# Redesigning a nanobody against ribosomal protein bS20

The target is small ribosomal subunit protein bS20 from the Parcubacteria group.

Target sequence: MANTSSAKKAERAARRRRVFNTRRKKTAKDTLKDISKLIQGKSADKAKTLLPTVQKALDKAVKGGVLKANAAARIKSRIAKRIRAIAG

Starting nanobody, numbered sequentially rather than by an antibody scheme: QVQLQESGGGLVQAGGSLRLSCAVSGSVSKIIVTDWYRQAPGKQRELVASLLSRGVTYYADSVKGRFTITRDNAKNTVYLQMNSLKPEDTAVYYCHADLHLREYPGRLYSYWGQGTQVTVSS

Modelled complex:
């Protein structure tokens, strides 16, 4: 059954999805590290500038199933609070 | 073993331009974030521009539209193009970088240059 034409097509699609999801997970992790360093340095303007990129990466990770929607929402909320706390 | 060396500072008339360079040398494996700061006499050091992850740039409001940060990865050199200079841009400009060393991969280190003086006369 794994060798049928439909099964082989499904397997190729699943492999492509795994590659994209690995990249999405890495992108979300890396952008979170970057914005966290900006927040630690009290650089509200840099953090605000990077925030849309972080949000996009989190949203793509949710869409790809590598991050749950409620986890992404919690992360976004915490980042927004941290930026507000260092903003004038 | 890592050194950031600024160059390109000097005296310029208001309305003029300068290009600062920051050469990164030593046992660097990867540059993560690069920044330009400036400090005028009697004032706190302030962030002027950053080259963030994924090509995202930041500029302080006071320099937006006049300053441009770029990097030449082949030369490990960061540039700050400063146009339409004003007397209030007078300061010592410092290069700063967050980076990974070749001998301690994965650990993040911060380095500062010694600064280059920019003086803008009326």

None of these binders has been made or tested; all structures and binding effects are predictions.

## Step 1: Asp98His

Q: The binder's Asp98, in CDR3, has no steady target contact. With histidine there, is predicted binding stronger or weaker?

A: Stronger, and this becomes the working design. The binder shifts, and His98 meets target Leu38, Ser43 and Lys46, hydrogen-bonding to Ser43. Its ring probably suits this partly greasy, partly polar patch.

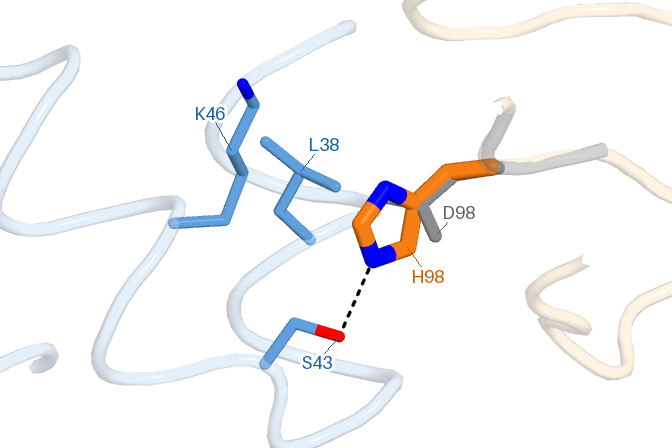
Asp98His beside target Leu38, Ser43 and Lys46, with the old side chain gray, the new orange and target residues blue. These views use one predicted model apiece and draw its polar contacts as dashes; the text follows the consensus of the predictions, so the two can differ.

## Step 2: Ile32Val and Leu108Phe

Q: Ile32 in CDR1 touches target Asp34 and Lys37; Leu108 in CDR3 touches target Leu38 and Gly41. Do these changes strengthen or weaken the modelled complex?

A: They strengthen it, and both carry forward. Val32 only grazes its partners, while Phe108 lies against target Lys37 and Leu38, whose hydrocarbon portions may suit its ring.

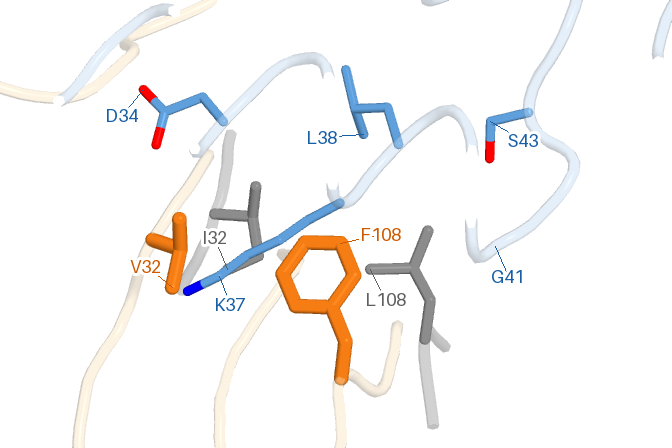
Ile32Val and Leu108Phe near target Asp34, Lys37 and Leu38.

## Step 3: Arg54Tyr and Tyr58Leu

Q: In CDR2, Arg54 touches target Lys26 and Thr27 and salt-bridges Asp30; Tyr58 rests on target Thr49 and Leu50. True or false: these changes favor predicted binding.

A: False; they strongly disfavor it, and no reliable complex emerges. Losing the charge, the ring at 58, or both could be responsible.

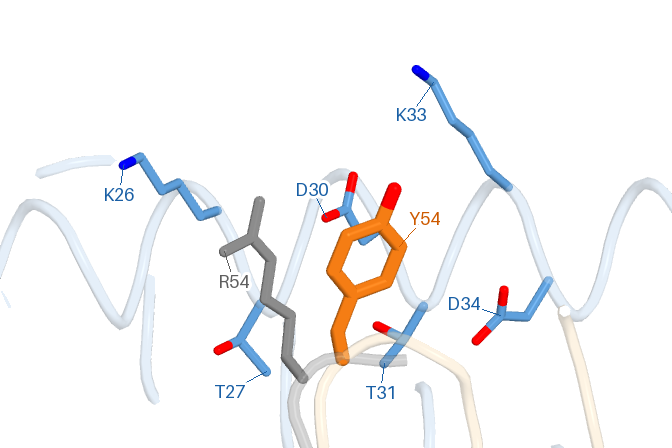
Arg54Tyr near target Lys26, Thr27 and Asp30.

## Step 4: Arg54Ser

Q: Arg54 pairs with target Asp30 but sits near the like-charged Lys26. With serine there, is predicted binding stronger or weaker?

A: Weaker. Ser54 hydrogen-bonds to target Thr31 and, through a backbone link, Asp34. In this setting, those bonds apparently fail to repay the lost salt bridge.

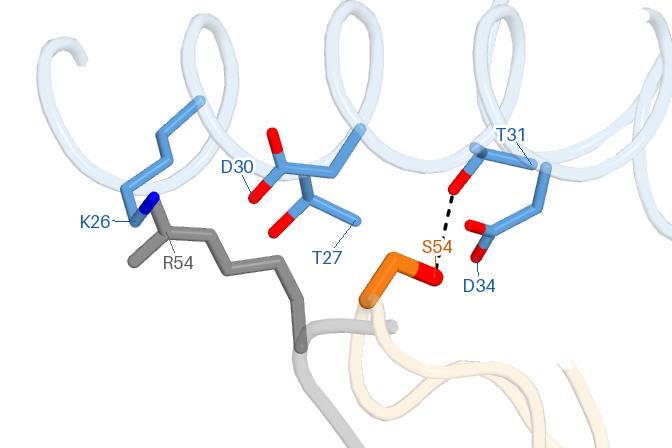
Arg54Ser near target Asp30, Thr31 and Asp34.

## Step 5: Thr34Ser and His98Asp

Q: The binder's Thr34, in CDR1, has no steady contact; His98 now touches target Leu38 and hydrogen-bonds to Lys46. Do these changes strengthen or weaken the modelled complex?

A: They weaken it greatly. The binder shifts, and neither new residue engages the target. Step 1 makes the loss of histidine the likelier cause.

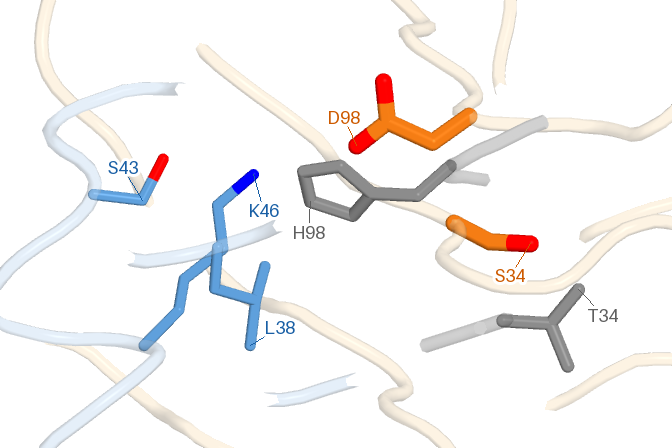
His98Asp and Thr34Ser, with target Leu38, Ser43 and Lys46.

## Step 6: Arg54His and His96Gln

Q: Arg54 salt-bridges target Asp30, and His96 in CDR3 brushes target Lys46. True or false: these changes favor predicted binding.

A: False; they disfavor it. His54 hydrogen-bonds to target Asp30, and Gln96 to Lys46. Trading a salt bridge for a hydrogen bond may cost more than glutamine adds.

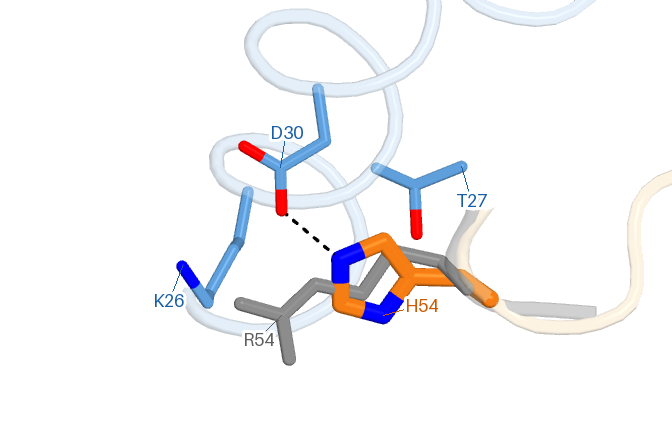
Arg54His near target Lys26, Thr27 and Asp30.

## Step 7: Tyr58Lys

Q: Tyr58 covers target Thr49 and Leu50. With lysine there, is predicted binding stronger or weaker?

A: Much weaker. The binder shifts, and Lys58 keeps target Thr49 but loses Leu50. A flexible, charged chain probably covers that leucine poorly.

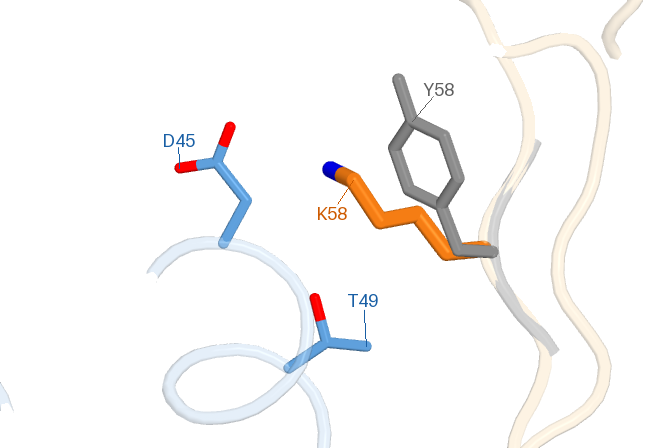
Tyr58Lys near target Asp45 and Thr49.

## Step 8: Phe108His

Q: Phe108 leans on target Lys37 and Leu38. Does histidine there strengthen or weaken the modelled complex?

A: It weakens it sharply, leaving no dependable placement. A smaller, more polar ring seems a poor partner for this hydrocarbon surface.

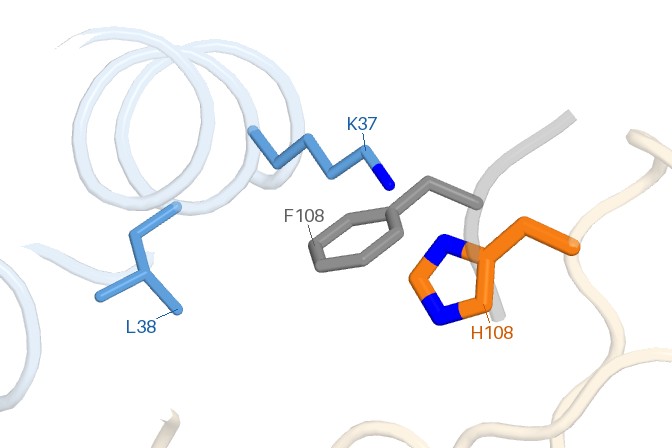
Phe108His beside target Lys37 and Leu38.

## Step 9: Lys30Ser and Leu52Asn

Q: Lys30 in CDR1 has no steady contact; Leu52 in CDR2 touches target Asp34 and Leu50. True or false: these changes favor predicted binding.

A: False; they strongly disfavor it, and the binder's position becomes uncertain. A polar amide facing target Leu50 is the likelier culprit, though neither change is tried alone.

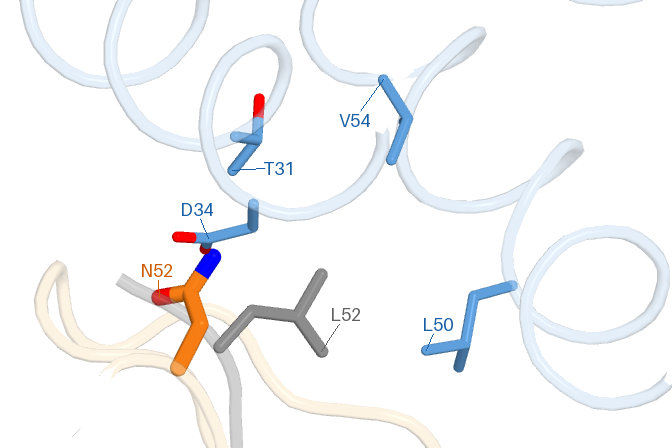
Leu52Asn near target Asp34 and Leu50.

## Step 10: Arg54Lys and Tyr58Leu

Q: Arg54 pairs with target Asp30, and Tyr58 meets target Thr49 and Leu50. After these changes, is predicted binding stronger or weaker?

A: Far weaker, with no trustworthy arrangement. Lysine preserves the charge, so suspicion falls on Tyr58Leu, shared with step 3.

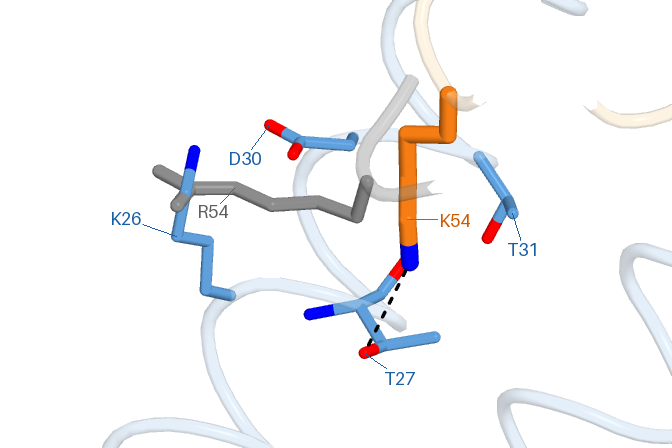
Arg54Lys near target Lys26, Thr27 and Asp30.

## Step 11: Val32Ile

Q: Val32 skims target Asp34 and Lys37. Does restoring isoleucine strengthen or weaken the modelled complex?

A: It does neither, so valine stays. Ile32 only brushes target Asp34, and its extra carbon seems to matter little. This points to Phe108 as the source of step 2's gain.

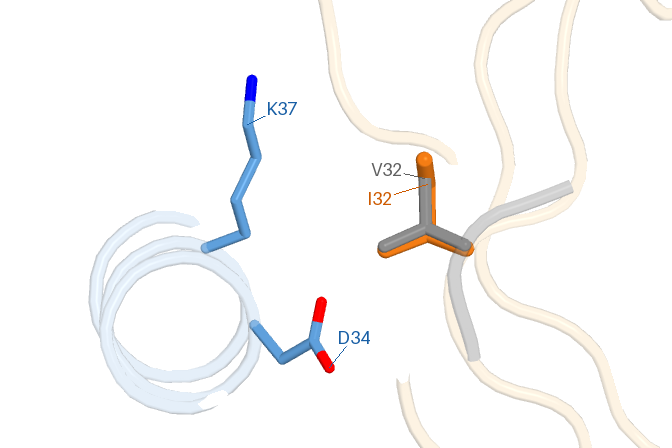
Val32Ile beside target Asp34 and Lys37.

## Step 12: Val32Asp and Phe108Asp

Q: Val32 grazes target Asp34 and Lys37; Phe108 meets target Lys37 and Leu38. True or false: two aspartates favor predicted binding.

A: False; they heavily disfavor it, and no convincing complex forms. Although target Lys37 offers an opposite charge, Asp32 may repel target Asp34, and Asp108 offers Leu38 little hydrophobic cover.

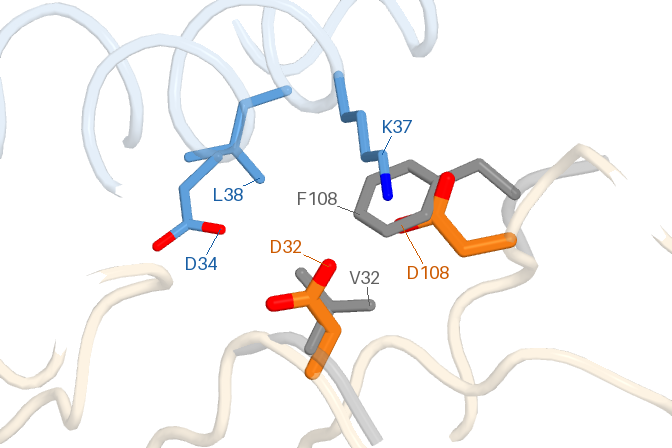
Val32Asp and Phe108Asp near target Asp34, Lys37 and Leu38.

## Step 13: Tyr58Phe and Phe108Tyr

Q: Tyr58 touches target Thr49 and Leu50; Phe108 touches target Lys37 and Leu38. With the hydroxyl moved from one ring to the other, is predicted binding stronger or weaker?

A: Much weaker, with no reliable placement. The earlier contacts do not explain so large an effect, and either change could be responsible.

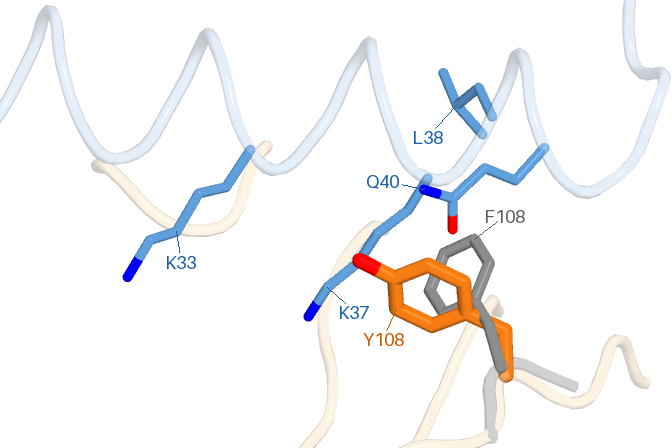
Phe108Tyr near target Lys37, Leu38 and Gln40.

## Step 14: Val32Ile and Val56Ala

Q: Val32 skims target Asp34 and Lys37; Val56 in CDR2 touches target Thr31. Do these changes strengthen or weaken the modelled complex?

A: They weaken it severely, leaving the binder's position unsettled. Val32Ile alone is neutral, which implicates Val56Ala; alanine may be too small to support this part of the interface.

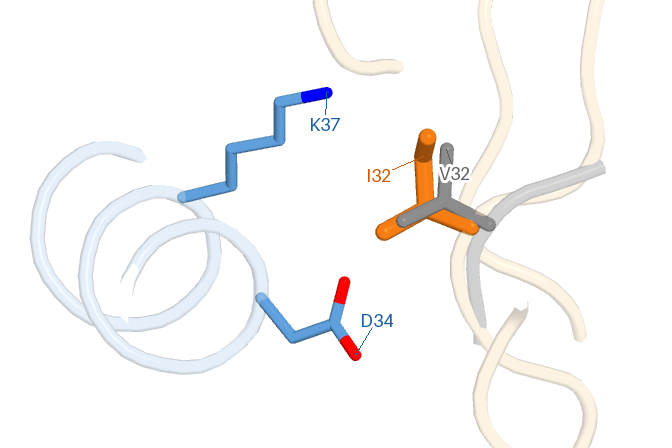
Val32Ile near target Asp34 and Lys37.

## Step 15: Leu52Ile and Thr57Val

Q: Leu52 touches target Asp34 and Leu50, while Thr57 in CDR2 brushes target Thr53. True or false: these changes favor predicted binding.

A: False; they strongly disfavor it. The binder shifts: Ile52 meets target Lys46, Thr49 and Leu50, Val57 grazes Thr49, and the binder's Ser53 loses its backbone hydrogen bond with target Asp34. Side-chain shape may matter at 52, though Thr57Val could contribute.

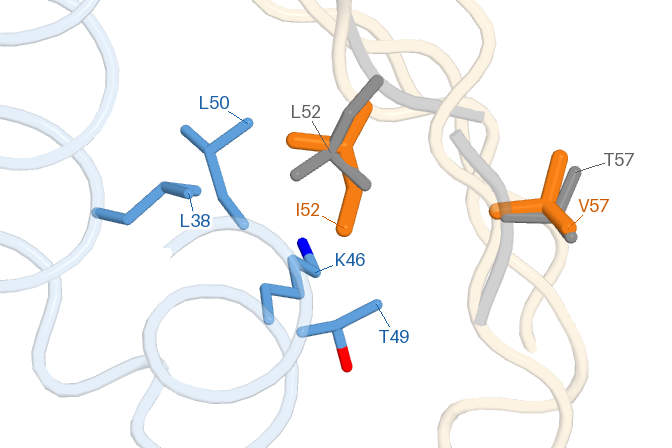
Leu52Ile and Thr57Val near target Lys46, Thr49 and Leu50.

## Step 16: Arg54Lys and Phe108Ser

Q: Arg54 salt-bridges target Asp30, and Phe108 covers target Lys37 and Leu38. After these changes, is predicted binding stronger or weaker?

A: Weaker. Lys54 keeps the salt bridge, but Ser108 loses target Leu38 and scarcely reaches Lys37, the likelier cost. The contacts do not explain why this variant suffers less than Phe108His.

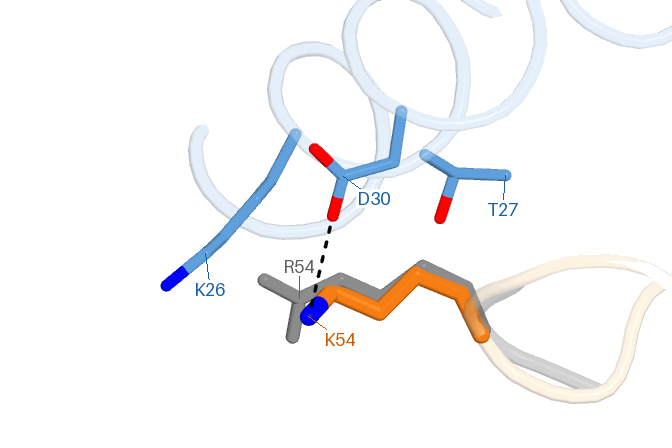
Arg54Lys beside target Lys26, Thr27 and Asp30.

## Step 17: Leu52Arg and Phe108Ile

Q: Leu52 meets target Asp34 and Leu50; Phe108 meets target Lys37 and Leu38. Do these changes strengthen or weaken the modelled complex?

A: They weaken it greatly, and no credible arrangement emerges. A long, charged arginine may fit poorly where leucine sat, but isoleucine's share is unknown.

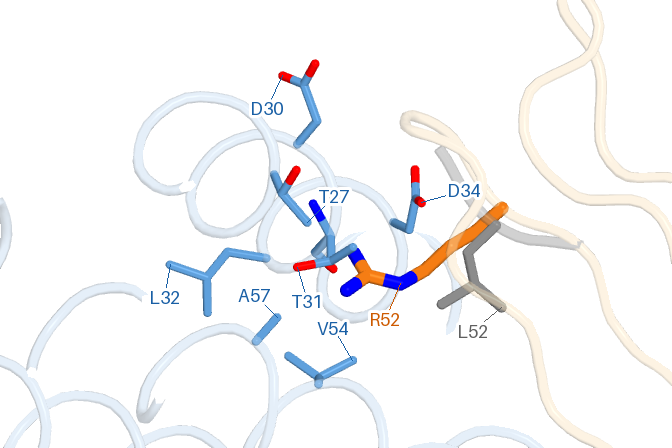
Leu52Arg near target Asp30, Thr31 and Asp34.

## Step 18: Arg54Ser and Phe108Leu

Q: Arg54 pairs with target Asp30 near Lys26, and Phe108 touches target Lys37 and Leu38. True or false: these changes favor predicted binding.

A: True, and both are kept. Ser54 hydrogen-bonds to target Thr31 and Asp34, Leu108 fits against target Leu38 and Gly41, and the binder's Lys30 gains contact with target Lys37. Since serine alone hurts in step 4, leucine makes the difference here. Yet phenylalanine looks preferable alongside Arg54, so the two positions seem coupled, perhaps through how the binder seats itself.

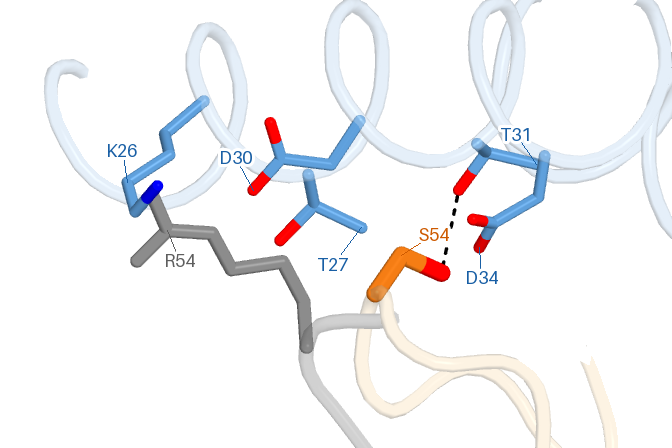
Arg54Ser near target Asp30, Thr31 and Asp34.

## What this target wants from a binder

The best design comes from step 18. It carries Ile32Val, Arg54Ser and Asp98His, with Leu108 restored, and is predicted to bind far better than the start, in a confidently modelled complex.

Its sequence: QVQLQESGGGLVQAGGSLRLSCAVSGSVSKIVVTDWYRQAPGKQRELVASLLSSGVTYYADSVKGRFTITRDNAKNTVYLQMNSLKPEDTAVYYCHAHLHLREYPGRLYSYWGQGTQVTVSS

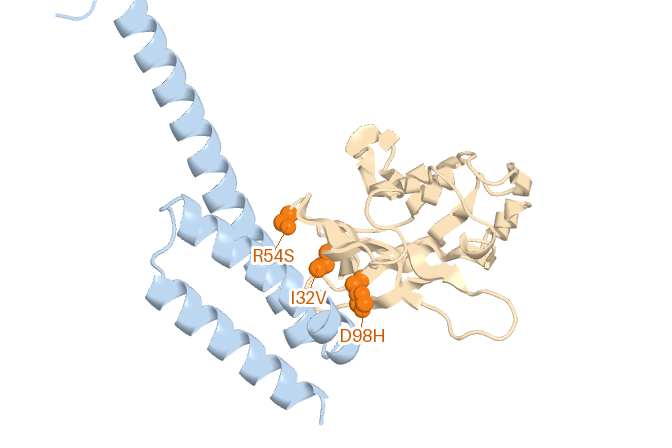
The final complex, with the target pale blue, the binder pale orange and side chains that differ from the start as orange spheres.

The predictions favor hydrophobic cover for two target leucines: the binder's Leu52 and Tyr58 on Leu50, and its Leu108 and His98 on Leu38. Histidine at 98 also offers a hydrogen bond to target Ser43. Valine or isoleucine serves at 32, and valine appears worth keeping at 56.

Polar contacts complete the modelled interface. The binder's Asp35 and framework Tyr37 hold target Lys46, while its Ser53 and Ser54 hydrogen-bond to target Asp34, with Ser54 also reaching Thr31. Positions 54 and 108 are best chosen together: serine with leucine fares best, followed by arginine with phenylalanine.

The predictions disfavor aspartate at 98, lysine at 58 and histidine at 108. More tentatively, because the changes come in pairs, they argue against other polar residues at 108, aspartate at 32, and even similar-looking replacements for Leu52 or Tyr58.